User: The target is the transcriptional regulator SlyA from Bacillota: MEEKVLIGFLIKQIHIAFETRCHKNLQRYNLTPSQMDVLLYLKKHEEDTLTQRDLETGLTLKNPTVTGLLNRLEEKGFITREQNLNDKRSKFIKMTDKSERVLEDAYLYIQELDAKMLNGISEEEQEQLFKHIYKILDNLK

The starting design is a 64-residue minibinder: SLMFAIERLERRMGTPEDRARFAVLARRLVRWVPENGLTGLPARENVRRFAQADPAFDALLRAN

In silico complex, binder last:
């Protein structure tokens, strides 16, 4: 950990540790990180009716990549595809109840991990920490 | 979800001070929901109820 004196490298190490734990947790659900990104996007836009094209654009991914992700998700019971009556060449992508339950569990996991990260830091100290982090972000804008 | 609602609200905060205060209050909101038996309600309703229950949260939202 040779560059601890530079804040950017310390932030990178924190991010890697957090991301590693989150990715390990996805194994409980038989999901890859890319598959989870699709589910999160569908959840974020659950009030919309999304097609594969919308996922390609929204996730900045190419058609073969999204096709593979959707095939795996459908095979695993996380999504269904429904006929688009207005355009028979496209299908609407829908989350299943299984997906909804997994997202709820993943959210709880992230809340617990976040609490673990701040363990031993008082609420007053957390406010100062957040203030400094946001100032650093603003300095990079 | 509550996470996405919190994310949208955080983006409204105009200063580092307000964002830091929001981060602390949002963490209170996350704990407050299950403590008050409100886990089954929509995220927007939970935000609305917390603003009614926590004057600091209400004031912060009104200022931004």
């Amino acid at each position: 950990m040779e560059e601890k004196v530079l804040i950017g490298f310390l932030i990178k190490q924190i991010h890697i540790a957090f991301e590693t734990r989150c990715h390990k947790n996805l194994q409980r659900y038989n999901l890859t990180p890319s598959q989870m990104d699709v589910l999160l996007y569908l959840k974020k836009h659950e009030e919309d009716t999304l097609t594969q094209r919308d996922l390609e654009t929204g996730l900045t991914l190419k058609n073969p990549t999204v096709t593979g992700l959707l095939n795996r998700l459908e095979e695993k019971g996380f999504i269904t595809r429904e006929q688009n009556l207005n355009d028979k060449r496209s299908k609407f992508i829908k989350m299943t109840d299984k997906s909804e339950r997994v997202l709820e569990d993943a959210y709880l996991y992230i809340q617990e991990l976040d609490a673990k990260m701040l363990n031993g830091i008082s609420e007053e100290e957390q406010e100062q920490l957040f203030k400094h982090i946001y100032k650093i972000l603003d300095n990079l804008k | 979800s509550l996470m996405f609602a919190i994310e949208r609200l955080e983006r409204r905060m105009g200063t580092p001070e307000d964002r830091a205060r929001f981060a602390v209050l949002a963490r209170r909101l996350v704990r407050w929901v299950p403590e008050n038996g409100l886990t089954g309600l929509p995220a927007r309703e939970n935000v609305r109820r917390f603003a009614q229950a926590d004057p600091a949260f209400d004031a912060l939202l009104r200022a931004n």

How does it sit?

Expert: Mostly along its second helix. Binder A20, A23 and V24 lie against target F130, while R19, R21, R27 and R28 form salt bridges with target D138, E127, D114 and E123, respectively. R31 also pairs with E123. From the first helix, binder M3, F4 and E10 reach target Y107, K43/K44 and Y134. All structures here, and all gains or losses in binding, are computed rather than measured.

User: After V30Q, how well does it bind?

Expert: Probably about as well as before. In helix 2, valine rests against target Q111, whereas the longer glutamine only grazes it. The starting design remains the baseline.

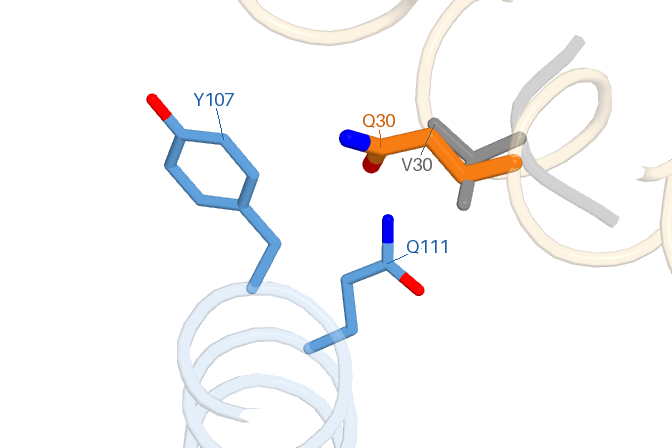
V30Q near target Y107 and Q111, with the old side chain gray, the new one orange and target residues blue. Each close-up shows one of several predicted models, with close polar atoms joined by dashes; some don't hold up in repeat predictions, and the text doesn't count them.

User: How does a design with E10F and A20Q compare?

Expert: Its predicted affinity falls far short. In the baseline, binder E10 hydrogen-bonds to target Y134, and A20 nestles against F130 and K131. The variant has no reliable placement. Phenylalanine cannot keep that hydrogen bond and glutamine may crowd the interface, but their effects cannot be separated here.

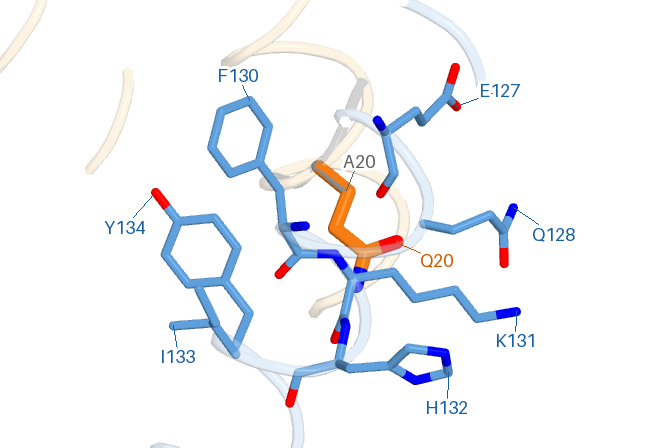
A20Q, with the variant laid onto the earlier pose, near target E127, F130, K131 and Y134.

User: Would R28M make the binder better?

Expert: Probably not; it looks worse. This helix 2 arginine pairs with target E123, and with methionine the binding position becomes uncertain. A neutral side chain presumably cannot replace the charge attraction.

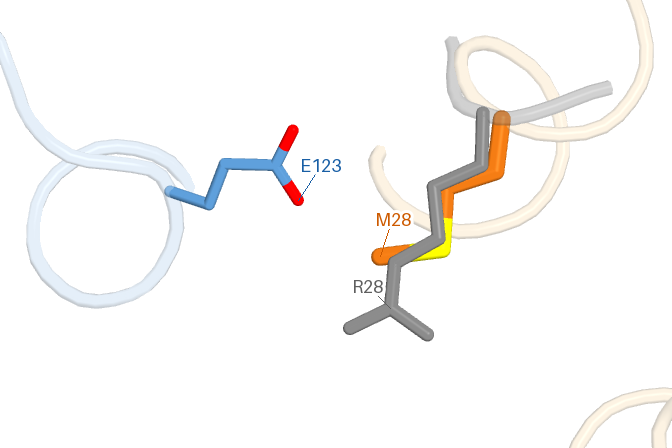
R28M beside target E123.

User: What would you anticipate from R21N?

Expert: A large predicted decline. Binder R21 bridges to target E127 from the same helix, and the variant finds no convincing fit. Asparagine likely lacks both the reach and the charge required.

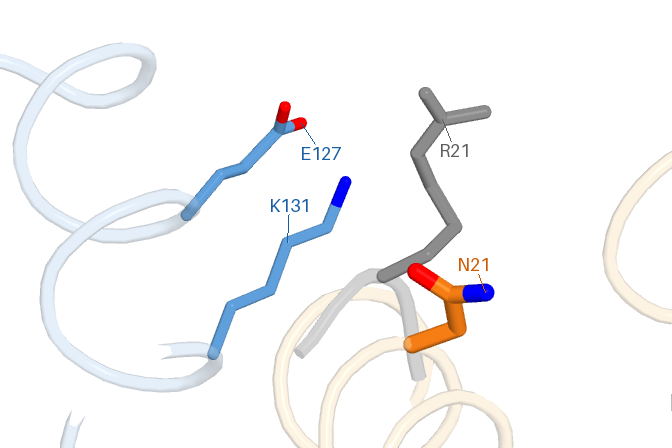
R21N near target E127 and K131.

User: How well does it bind after P16V?

Expert: Probably better than before. Near the start of helix 2, proline only brushes target Y134 and D138, while valine settles against K131 and Y134. That nonpolar packing may explain the gain, which comes despite binder R31 losing its bridge to E123. This design becomes the baseline.

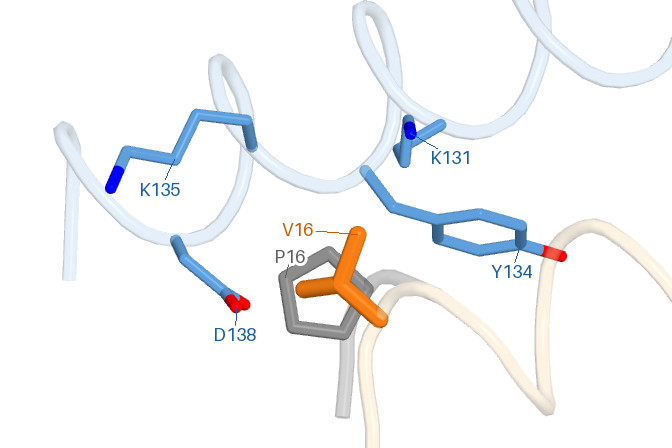
P16V near target K131, Y134, K135 and D138.

User: Where does A20M stand against that baseline?

Expert: Far below it in predicted affinity. Alanine is tucked against target E127, F130 and K131, and with methionine no dependable pose emerges. The helix probably lies too close to the target here for a long side chain.

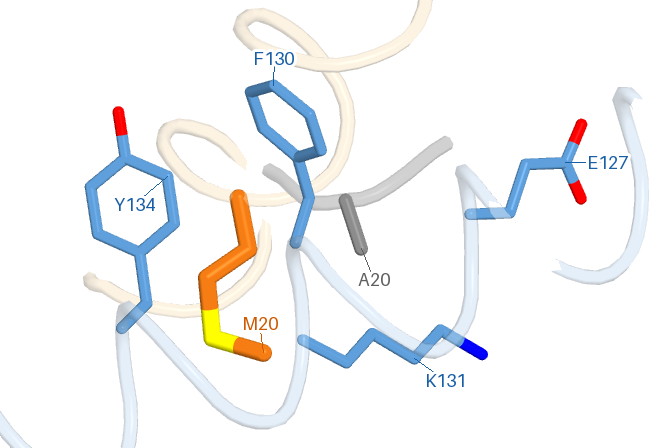
A20M among target E127, F130, K131 and Y134.

User: Would S1M with V30N help?

Expert: Probably, yes. The binder's N-terminal serine has no stable contact, but methionine lies against target K43, L103 and Y107. Where V30 only leaned on target Q111, asparagine packs against and hydrogen-bonds to both Y107 and Q111. Either mutation could be responsible, and both enter the baseline.

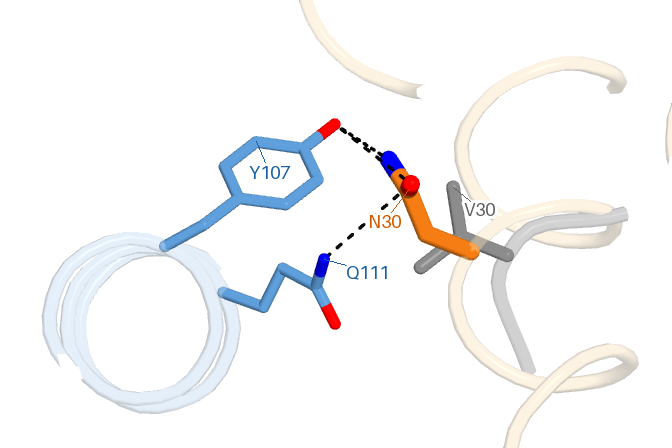
V30N beside target Y107 and Q111.

User: What do you expect from A20L with T39H?

Expert: A steep drop in predicted binding. Leucine loses alanine's seat on target E127, F130 and K131, merely skimming K131 and Y134. Binder loop residue 39 trades target E104 for L108. Binder L2 gains Y107, but V16 and E17 lose contacts with K131, and R19 comes off Y134. Crowding at position 20 would agree with A20M, though T39H may contribute.

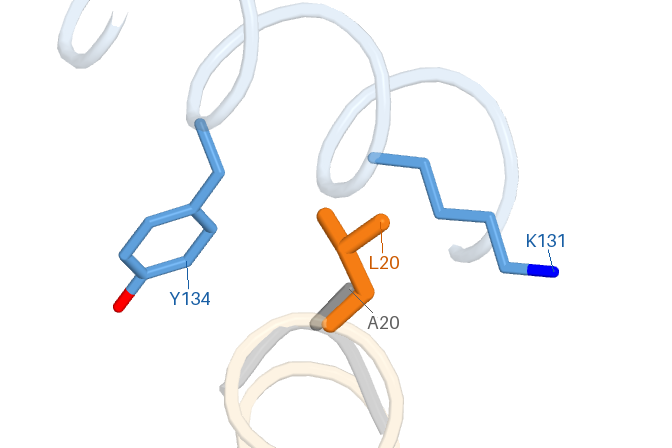
A20L near target K131 and Y134, with the old binder laid onto the new pose.

User: After P34R, how well does it bind?

Expert: Probably better. This helix 2 proline has no lasting target contact, whereas arginine lays its long chain on target L108 and hydrogen-bonds to Q111. These additions seem to outweigh a new closeness between binder R11 and target K44, both positive. P34R joins the baseline.

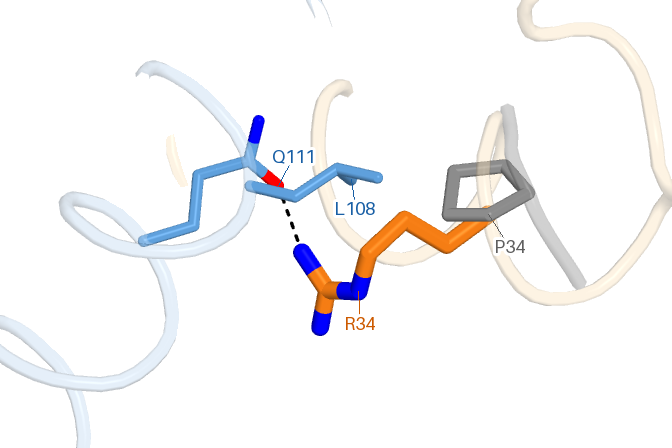
P34R beside target L108 and Q111.

User: How does D54N compare?

Expert: It closely matches the baseline in predicted affinity. Neither side chain at this loop position engages the target, though binder V24 loses touch with target Q126. The baseline stays.

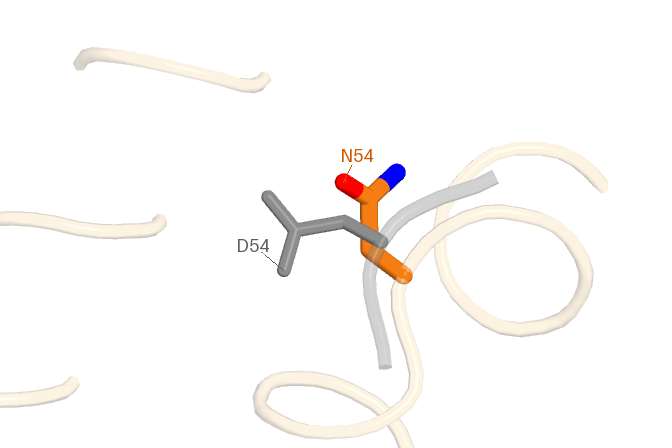
D54N, with no target residue close enough to draw.

User: Would R19L be an improvement?

Expert: Probably not; it looks unchanged. In helix 2, leucine keeps arginine's packing on target Y134, giving up both the salt bridge to D138 and the like charge near K141. The lost attraction and repulsion may cancel. R19 stays.

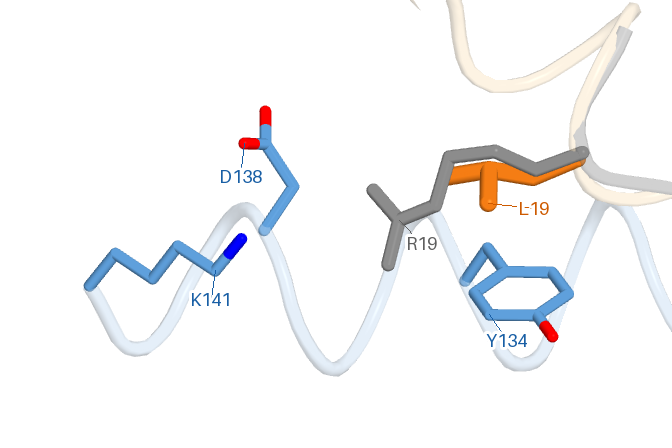
R19L near target Y134, D138 and K141.

User: What outcome would you anticipate for T39S?

Expert: Essentially no predicted change. In the current baseline this loop threonine has no persistent target contact, and serine adds none, so T39 is kept.

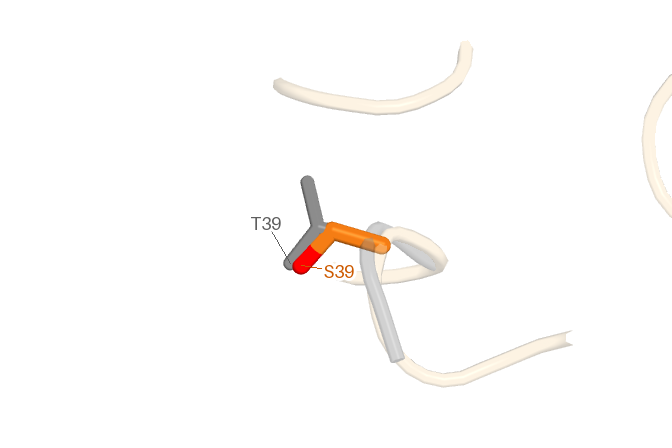
T39S, with no target residue within drawing range.

User: And how well does it bind after V24A?

Expert: Probably less well. Midway along helix 2, valine fits among target E123, Q126, E127 and F130, and alanine holds none of them steadily. Binder R27 and R28 also lose their bridges to D114 and E123, suggesting that valine's bulk helps seat its neighbors.

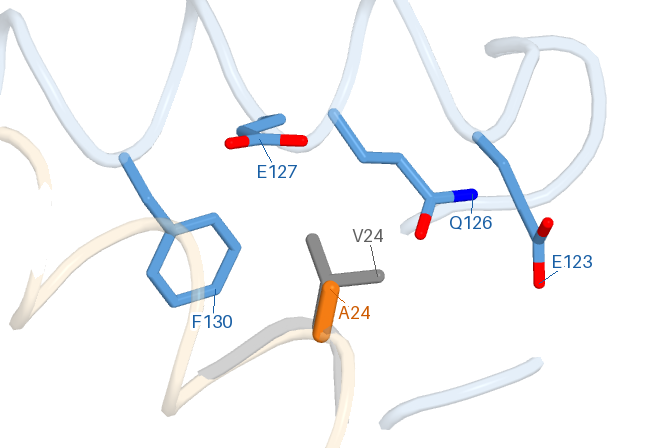
V24A among target E123, Q126, E127 and F130.

User: How does the A51R design compare?

Expert: It is predicted to be level with the baseline. Neither residue at this helix 3 position makes a lasting target contact, so the added charge appears to have no partner. It is not carried forward.

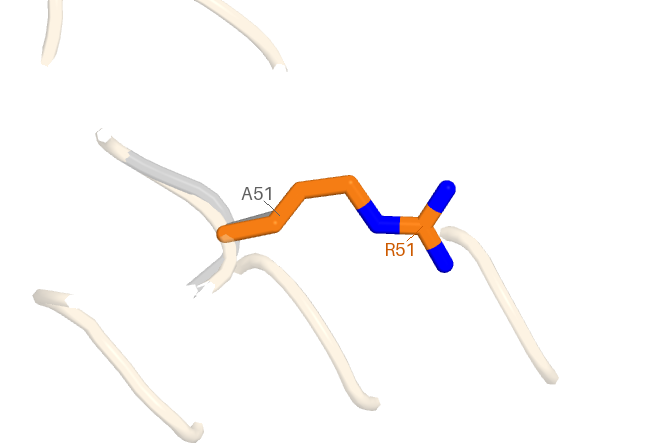
A51R, with no target residue near enough to show.

User: Would V24I improve binding?

Expert: Probably not; it looks much the same. Isoleucine preserves valine's contacts with target E123, Q126, E127 and F130, although binder R21 stops packing against E127. The site seems to accept an extra carbon without rewarding it, and V24 stays.

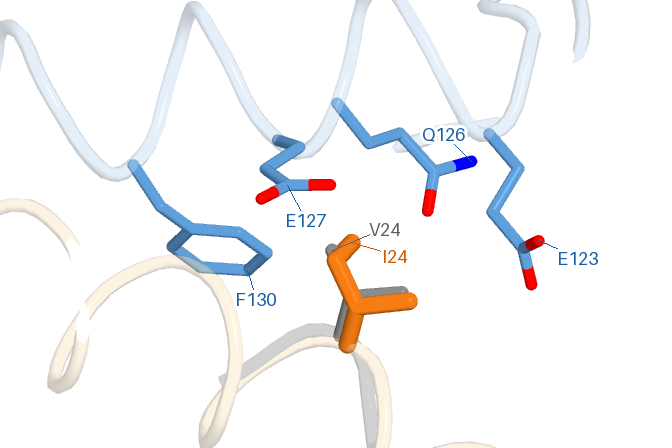
V24I among target E123, Q126, E127 and F130.

User: What would you expect of E10M?

Expert: Essentially no change in predicted binding. Methionine in helix 1 drops glutamate's hydrogen bond to target Y134 but still lies against the ring, and binder R19 is no longer close to K141. That hydrogen bond appears dispensable, which casts suspicion on A20Q in the earlier pair, though E10F alone is untested. The baseline is unchanged.

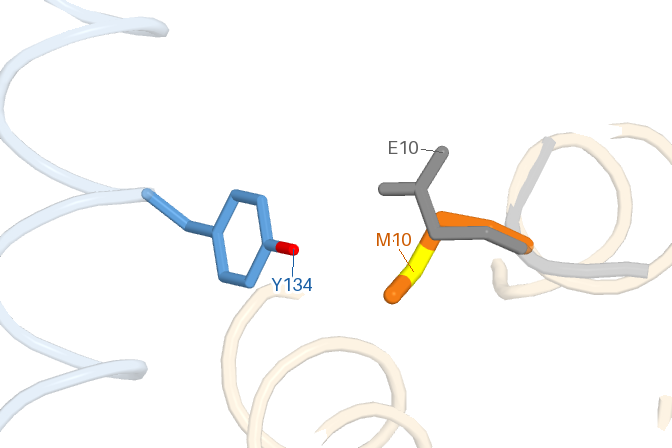
E10M beside target Y134.

User: Which design is best overall?

Expert: The one carrying S1M, P16V, V30N and P34R. It is predicted to bind far better than the start, with a confidently modelled interface.

Its sequence is: MLMFAIERLERRMGTVEDRARFAVLARRLNRWVRENGLTGLPARENVRRFAQADPAFDALLRAN

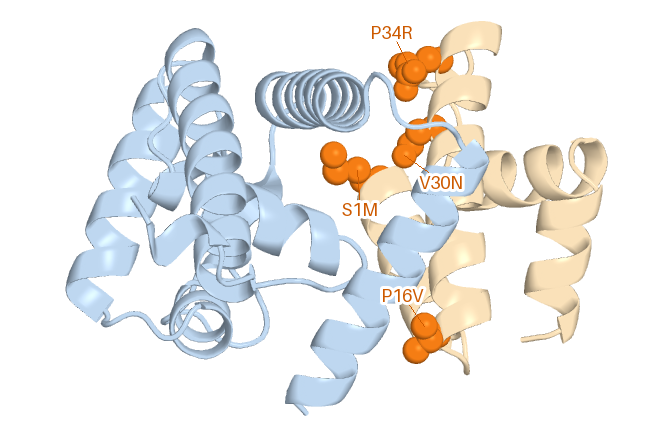
The final complex, with the target pale blue, the binder pale orange and side chains that differ from the start as orange spheres.

User: What does this target want from a binder?

Expert: The predictions favor a helix lying close against target F130, with a small alanine at binder position 20 and a branched nonpolar valine or isoleucine at 24. Around that core, they favor arginines at 21 and 28, facing target E127 and E123. Binder R27 also pairs with target D114, though no mutation tests it.

At the edges, they favor valine at 16 against target K131 and Y134, and arginine at 34 reaching L108 and Q111. Methionine at 1 and asparagine at 30, both contacting target Y107, are supported as a pair. Positions 10 and 19 tolerate nonpolar replacements that stay on Y134, and the substitutions tried away from the interface change little.

The predictions argue against enlarging position 20, shrinking 24, or removing the positive charge at 21 or 28.